The starting design is a nanobody directed at a thioredoxin-like protein from Oryzihumus leptocrescens. All structures here are predicted, and each binding verdict is calculated from them, with nothing measured.

Target sequence: MRSDDGRVTVELLVVRDCAHAEAAGIVLAHALAAEGLAPDFEVVLVDTAEQAQARRFVGSPSFVVDGRDLFESPDAVPGVACRVYGTARGLSGLPDESELRLALRAALED

Starting nanobody: DVQLQASGGGSVQAGGSLRLSCVASQNLSERARLGWYRQVPGSQRERVALIFGDDTKYAGSVEGRFTISRDNAKNSIYLQMNNLKPEDSAVYYCRARTDYKYWGQGTQVTVSS

Structure prediction before any mutation:
Amino acid sequence: MRSDDGRVTVELLVVRDCAHAEAAGIVLAHALAAEGLAPDFEVVLVDTAEQAQARRFVGSPSFVVDGRDLFESPDAVPGVACRVYGTARGLSGLPDESELRLALRAALED
Amino acid sequence: DVQLQASGGGSVQAGGSLRLSCVASQNLSERARLGWYRQVPGSQRERVALIFGDDTKYAGSVEGRFTISRDNAKNSIYLQMNNLKPEDSAVYYCRARTDYKYWGQGTQVTVSS
Repeated sequence: MRSDDGRVTVELLVVRDCAHAEAAGIVLAHALAAEGLAPDFEVVLVDTAEQAQARRFVGSPSFVVDGRDLFESPDAVPGVACRVYGTARGLSGLPDESELRLALRAALED
Repeated sequence: DVQLQASGGGSVQAGGSLRLSCVASQNLSERARLGWYRQVPGSQRERVALIFGDDTKYAGSVEGRFTISRDNAKNSIYLQMNNLKPEDSAVYYCRARTDYKYWGQGTQVTVSS
């Protein structure tokens, strides 16, 4: 795959045995389709602290477009961990689909 | 791949109008995100107007004065610019966003006071 030719790259970063990995993939595919993209993405396992640091991975699942976390958290420490998202109903292991679409839209417009 | 050709720039007095056109070399999908961006030398490129399906967005500084539109039969998008101001002077670029980014060559707009 050509990495610097302008093609958008979409990655779902998860830890091994993430309870939310399947649901995250479904929500991400829906958001991609709604924003006019093929619902294709790469699933990336983050197994070690070194991998988490290299990817600036702050917890599972993370949604990354063109190398940038869609829910960037400048104060978060990279690590092999679960991630918590704020939603209309409180804290959750996944973002609301509407928030994922807004974040994805902003990345595509940039 | 897809080539975008922008045209319609030029010099105009403040309060005047211009219409920019951008023609694609291939049919643009209705699912492509299309838009106009502008850049003044030494500044970051600024989003001006976007169209995706029936949805449009505008930068606050141009809302009410600029209108983006598309004509799928002609593989074209347009930017109608009314009530132009000197701060609108810039090089204007059209862009198509699919799984890839496609940029047109710029067209200069110069608005004199």

Numbering runs sequentially along each chain, with no antibody scheme. In the nanobody's CDR1, Arg31 and Arg33 meet the target's helix end around Glu35. Framework Tyr37 and Arg47, with Leu50 and Lys57 of CDR2, gather around target Glu109 on the C-terminal helix. In CDR3, Arg95 hydrogen-bonds to the backbone of target Leu108 and Asp110, Arg97 forms a salt bridge with target Asp66, and Asp99 and Tyr100 lie along the target's N-terminal loop. All changes are made in the nanobody.

## Variant 1: Asp99Asn

Asp99 in CDR3 makes a backbone-to-backbone hydrogen bond with target Val8. Per the model, binding after Asp99Asn moves downward from the start. No reliable pose emerges. Asparagine offers the same backbone, so the lost charge may matter in this setting.

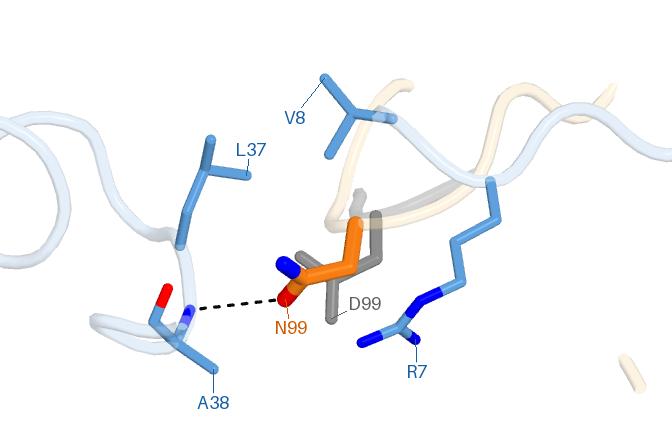
Asp99Asn near target Arg7, Val8, Leu37 and Ala38, with the old side chain gray, the new one orange and target residues blue. The close-ups each come from a single predicted structure, whose polar contacts are dashed; only those that persist from model to model count as bonds in the text.

## Variant 2: Arg33Tyr

Arg33 in CDR1 engages target Glu35 through a salt bridge and a backbone hydrogen bond, and rests on target Leu108, close to the like-charged target Arg105. Of the two, the starting design and this variant, the better predicted binder is the starting design. The variant cannot be placed with confidence, plausibly because tyrosine cannot supply the salt bridge.

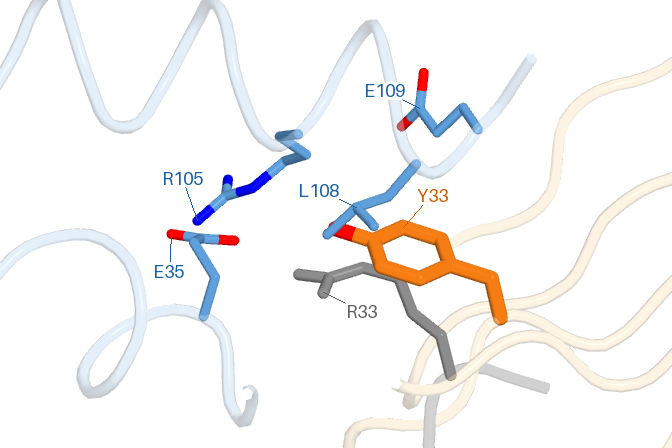
Arg33Tyr beside target Glu35, Arg105, Leu108 and Glu109.

## Variant 3: Lys101Arg

Lys101 in CDR3 only grazes target Gly6 and Asp110. With arginine here, the modelled hold on the target is looser. The pose becomes uncertain although the charge is kept, which such faint contacts do not explain.

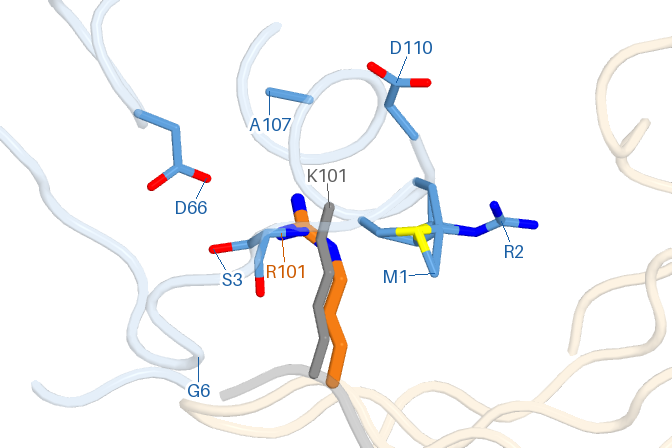
Lys101Arg with target Arg2, Gly6, Asp66 and Asp110.

## Variant 4: Arg33Lys/Phe52Tyr/Lys57Ile

Arg33 pairs with target Glu35, Phe52 in CDR2 leans on that same glutamate, and Lys57 forms a salt bridge with target Glu109. With these three changes, predicted affinity decreases. No dependable pose is found. Isoleucine forfeits a salt bridge and lysine offers fewer hydrogen-bond donors than arginine, but the effects cannot be separated.

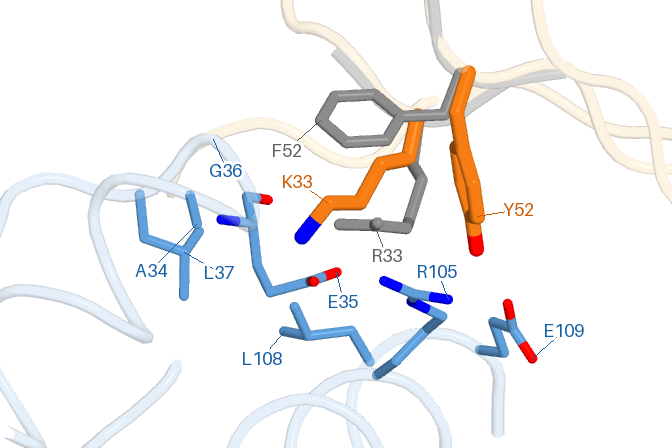
Arg33Lys and Phe52Tyr, overlaid on the earlier pose, near target Glu35, Arg105 and Glu109.

## Variant 5: Arg31Leu/Phe52Tyr/Thr98Ser

Arg31 hydrogen-bonds to the backbone of target Ala33 and lies against target Gly36. Phe52 contacts target Glu35, while Thr98 in CDR3 brushes target Leu37. Modelled binding moves downward, and the placement is unresolved. Leucine's side chain cannot make Arg31's hydrogen bond, though either companion change could be responsible.

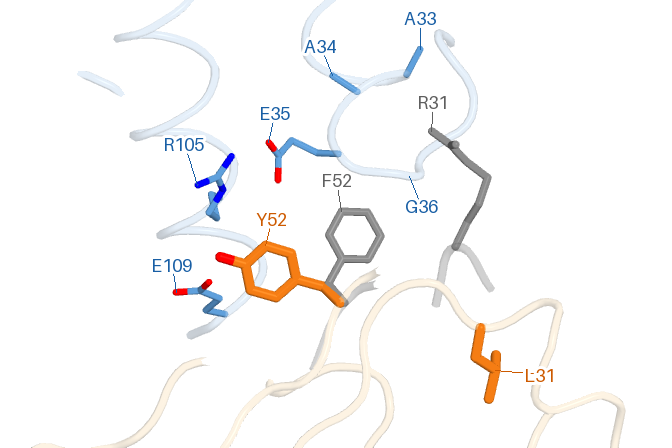
Phe52Tyr and Arg31Leu, overlaid on the earlier pose, near target Ala33, Glu35 and Gly36.

## Variant 6: Arg33Tyr/Arg97Ile/Tyr100Glu

Arg33 and Arg97 form salt bridges with target Glu35 and Asp66, respectively, and Tyr100 covers target Arg2, Gly6 and Arg7. Between this variant and the starting design, the model prefers the starting design. The variant has no trustworthy pose. Removing both arginines and adding an acid probably suits this carboxylate-rich site poorly, although Arg33Tyr already scores a predicted loss alone.

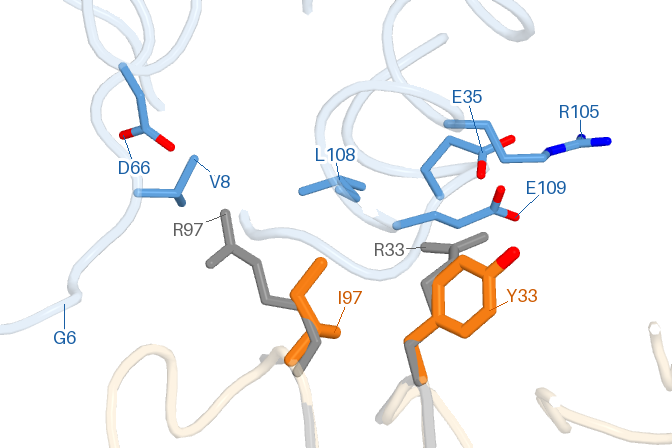
Arg33Tyr and Arg97Ile, overlaid on the earlier pose, with target Glu35, Asp66 and Leu108.

## Variant 7: Tyr100Arg

Tyr100 in CDR3 rests against Arg2, Gly6 and Arg7 of the target's N-terminal loop. With arginine here, the predicted hold is tighter, and this variant becomes the current lead. Arg100 keeps contact with target Gly6 and Arg7, despite sharing the latter's charge, and Arg97 gains a hydrogen bond to the backbone of target Leu108. The flexible side chain may let CDR3 settle better, and nearby target aspartates may offset the repulsion.

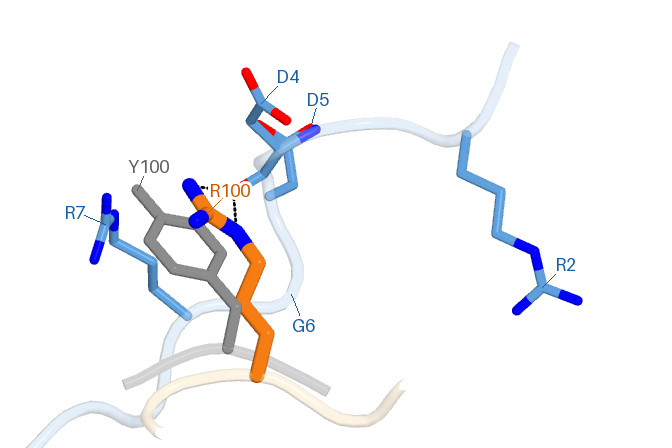
Tyr100Arg beside target Arg2, Asp4, Asp5, Gly6 and Arg7.

## Variant 8: Lys101Ile

In the current lead, Lys101 hydrogen-bonds to the backbone of target Asp110. On switching to isoleucine, affinity is expected to decrease. Ile101 makes only glancing contact with target Arg2, so in this pose a hydrogen bond seems to be given up for little return.

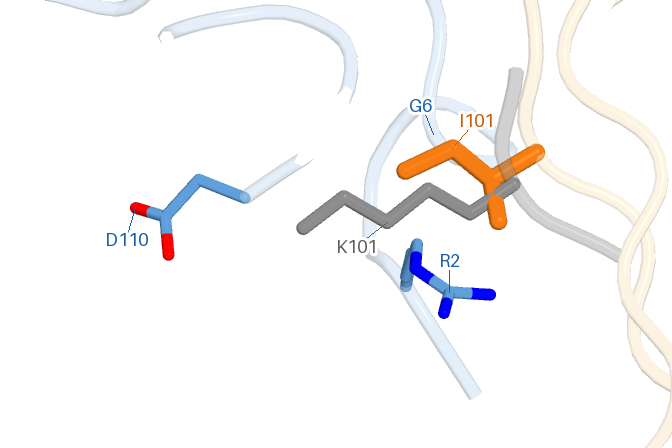
Lys101Ile with target Arg2, Gly6 and Asp110.

## Variant 9: Arg31Gly/Asp99Asn/Lys101Ile

In the current lead, Arg31 lies against target Gly36, and Lys101 bonds to the backbone of target Asp110. Asp99 contacts target Arg7, with a salt bridge, and pairs backbones with target Val8. Per the model, binding after these changes moves upward, making this the current lead.

The pose shifts. Gly31 forms a backbone-to-backbone hydrogen bond with target Gly36. Asn99 now pairs with target Thr9 and also hydrogen-bonds to the backbone of target Ala38 and Asp40, while Ile101 makes only light contacts. Arg97 gains a bond to target Thr9, Arg100 gains one to the backbone of target Gly6, and Thr98 settles on target Leu37. Tyr37 and Arg95 lose their bonds to the backbone of target Glu109 and Leu108, respectively, and Phe52 eases off target Glu35.

Asp99Asn and Lys101Ile each lowered predicted binding alone, so their value apparently depends on context. Glycine may allow a closer approach that lets the asparagine amide reach the target backbone, but no single change can be credited.

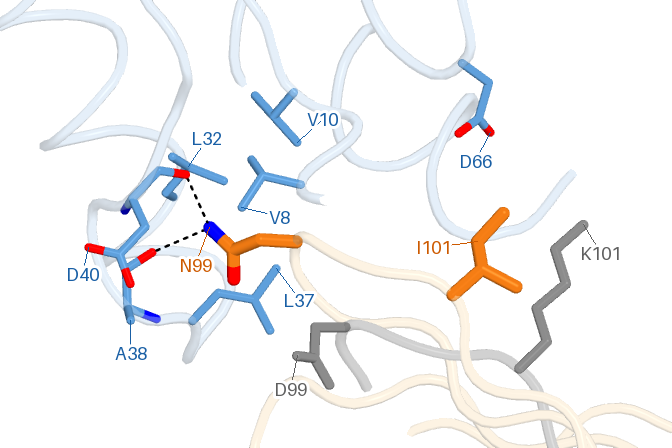
Asp99Asn and Lys101Ile with target Val8, Leu37, Ala38, Asp40 and Asp66.

## Variant 10: Ser29Thr

Ser29 in CDR1 sits against target Leu37. Of the current lead and this variant, neither is predicted to be the better binder, so the lead stays. Thr29 just skims target Gly36 and Leu37, and its extra methyl appears to add nothing.

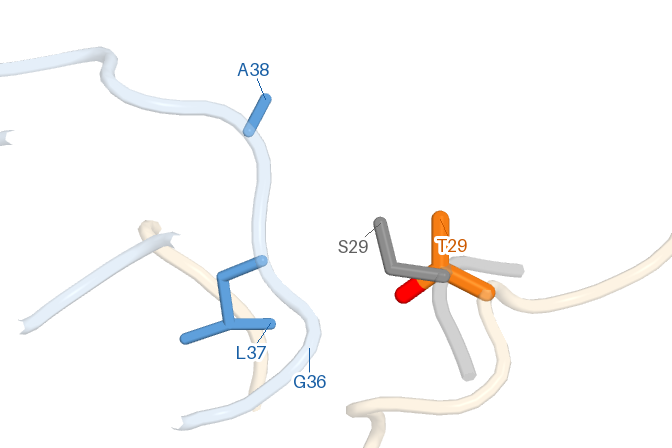
Ser29Thr near target Gly36, Leu37 and Ala38.

## Variant 11: Ser29Ala

The same serine, resting on target Leu37, now loses its hydroxyl. The modelled hold is neither tighter nor looser, and Ser29 is retained. Ala29 still contacts target Leu37, suggesting that any of these small side chains will serve.

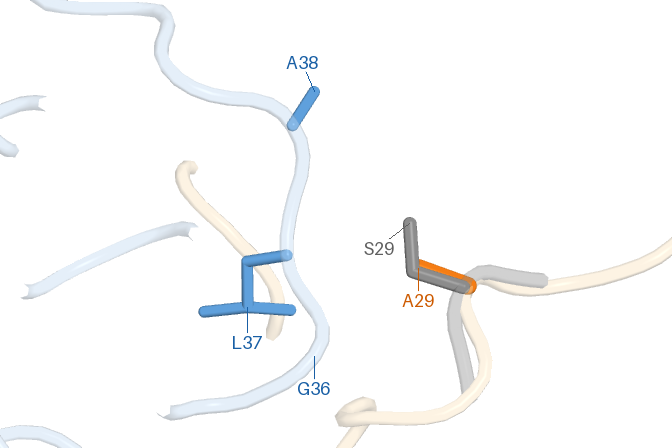
Ser29Ala near target Gly36, Leu37 and Ala38.

## Variant 12: Gly31Ser

Gly31 in CDR1 shares a backbone hydrogen bond with target Gly36. With serine here, predicted affinity decreases sharply. No convincing pose remains. In the shifted arrangement, even a small side chain may obstruct the close approach, or the loop may need backbone angles that favor glycine.

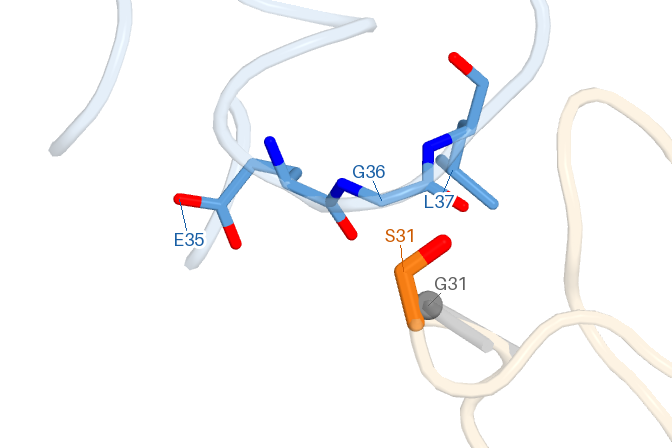
Gly31Ser, overlaid on the earlier pose, beside target Glu35, Gly36 and Leu37.

## Variant 13: Gly31Ile/Arg100Val/Tyr102Phe

Gly31 bonds to target Gly36. Arg100 lies along target Gly6, Arg7 and Val8 and hydrogen-bonds to the Gly6 backbone, while Tyr102 in CDR3 also rests on that glycine. Computed binding moves steeply downward, and the model cannot settle on a placement. Losing Gly31 might suffice, given the serine result, but valine also lacks arginine's reach and hydrogen-bond donors.

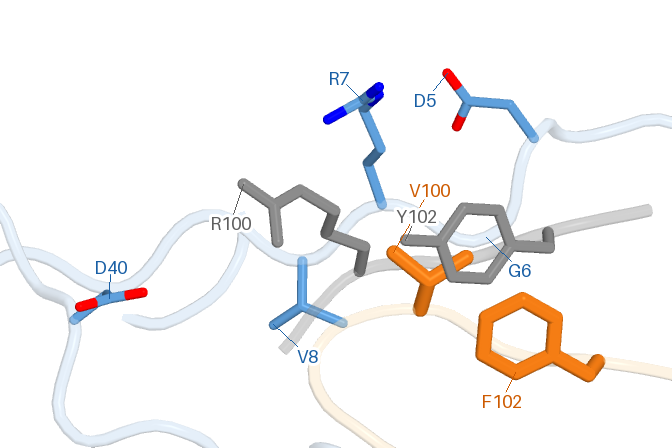
Arg100Val and Tyr102Phe near target Asp5, Gly6, Arg7 and Val8.

## Variant 14: Phe52Ser/Ile101Val/Tyr102Phe

Phe52 now only brushes target Glu35 and Glu109, Ile101 lightly meets the target's N-terminal loop and Asp66, and Tyr102 rests on target Gly6. Of the current lead and this variant, the lead is by far the better predicted binder. Ser52 has no consistent target contact, Val101 grazes target Gly6, Arg7 and Thr9, and Phe102 stays on target Gly6. These small differences do not explain so large a loss.

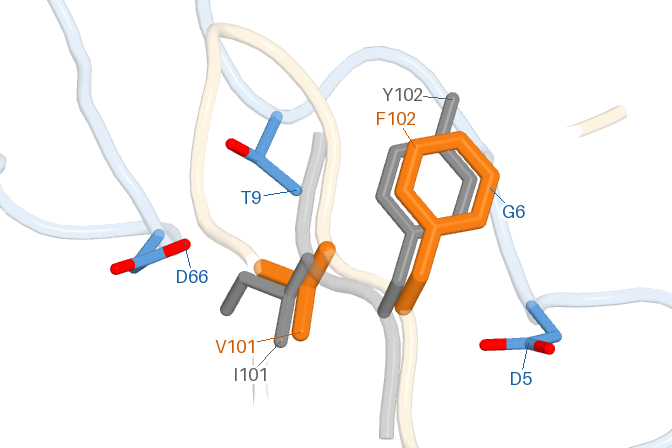
Ile101Val and Tyr102Phe with target Asp5, Gly6, Thr9 and Asp66.

## Variant 15: Gly31Phe

Gly31, paired through its backbone with target Gly36, is exchanged for an aromatic residue. The predicted hold is much looser, with no credible pose. Together with serine and isoleucine, this suggests that the shifted arrangement tolerates no side chain here, although the starting pose accommodated arginine.

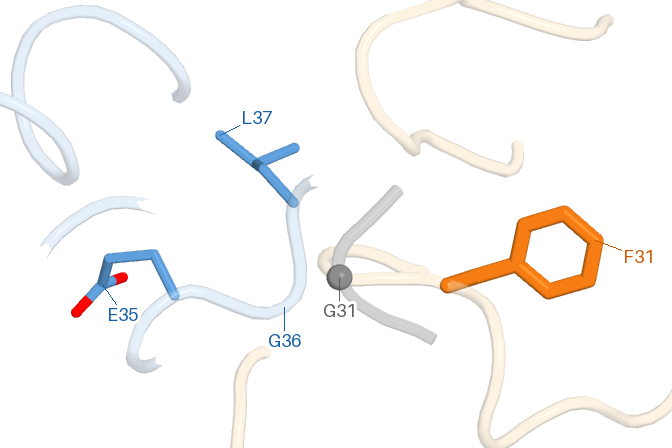
Gly31Phe beside target Glu35, Gly36 and Leu37.

## Variant 16: Gly53Lys

Gly53 in CDR2 has no lasting contact with the target. With lysine here, affinity is expected to increase, and this variant becomes the current lead. Lys53 makes no lasting contact either. However, Arg33 gains packing and a salt bridge with target Glu109, and Arg95 recovers its bond to the backbone of target Leu108. The effect looks indirect, perhaps through CDR2 shape or longer-range attraction to the acidic surface.

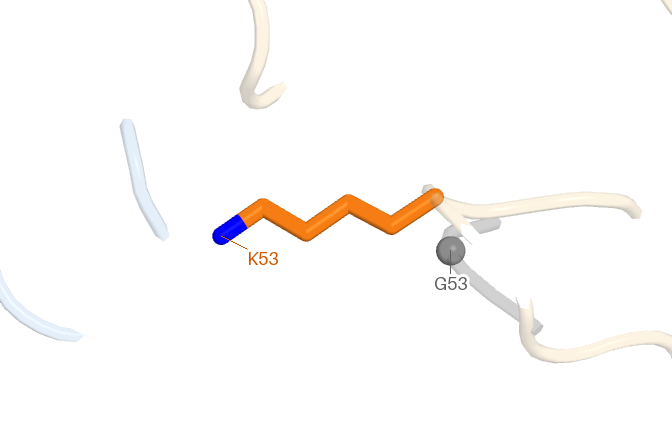
Gly53Lys, with no target residue close enough to be drawn.

## Variant 17: Arg95Lys/Thr98Tyr/Ile101Asn

Arg95 hydrogen-bonds to the backbone of target Leu108 and Asp110. Thr98 lightly touches target Leu37 and Leu108, and Ile101 skims target Asp5 and Asp66. Per the model, binding moves far downward, leaving the pose undetermined. Lysine may fail to span the backbone groups that arginine bridges, and tyrosine may crowd the interface, but no change is tested separately.

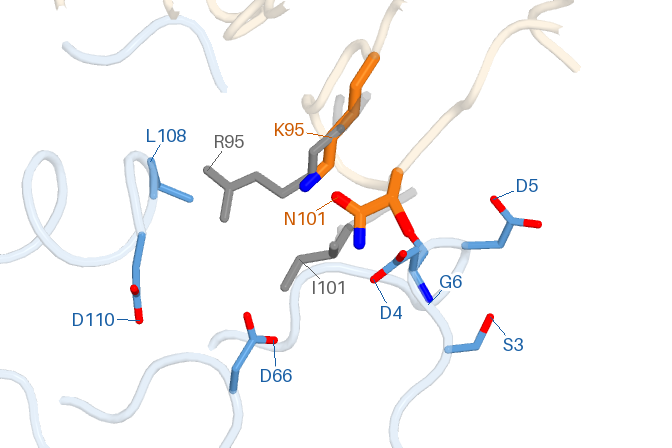
Ile101Asn and Arg95Lys with target Asp5, Gly6, Asp66, Leu108 and Asp110.

## What the predictions favor

The best design is variant 16, carrying Arg31Gly/Gly53Lys/Asp99Asn/Tyr100Arg/Lys101Ile. It has a confidently modelled interface and is predicted to bind far better than the start.

Final nanobody: DVQLQASGGGSVQAGGSLRLSCVASQNLSEGARLGWYRQVPGSQRERVALIFKDDTKYAGSVEGRFTISRDNAKNSIYLQMNNLKPEDSAVYYCRARTNRIYWGQGTQVTVSS

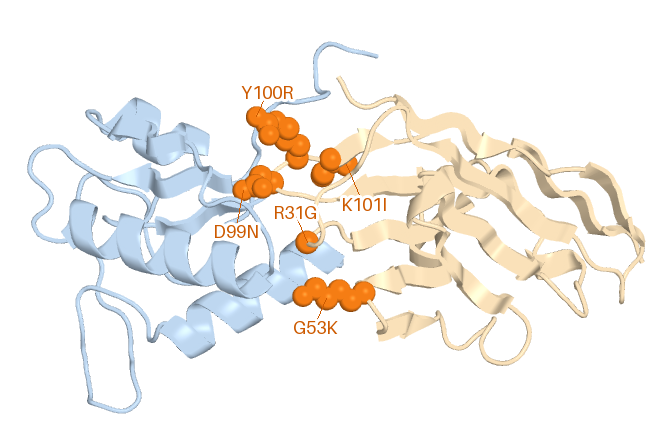
The final complex, with the target pale blue, the nanobody pale orange and side chains that differ from the start as orange spheres.

The predictions favor a positively charged binder rich in hydrogen-bond donors, facing the target's carboxylates and exposed backbone. Arg33 bridges target Glu35 and Glu109, Lys57 also pairs with target Glu109, and Arg97 joins target Asp66 and Thr9. Arg47, Arg95 and Tyr37 bond to the backbone of the target's C-terminal end, while Leu50 lies against target Glu109.

In the final pose, the model favors glycine at nanobody position 31 against target Gly36, asparagine at 99 between target Thr9, Ala38 and Asp40, and arginine at 100 along the target's N-terminal loop. Gly31, Asn99 and Ile101 are supported as a set. Lysine at 53 appears to help indirectly, and position 29 accepts serine, threonine or alanine.

The predictions argue against adding a side chain at 31 in this pose, replacing Arg33 with tyrosine, or introducing Asn99 or Ile101 alone. Replacing Arg95, Arg97 or Lys57, or altering Phe52 or Tyr102, also looks risky, though that evidence comes only from combined changes.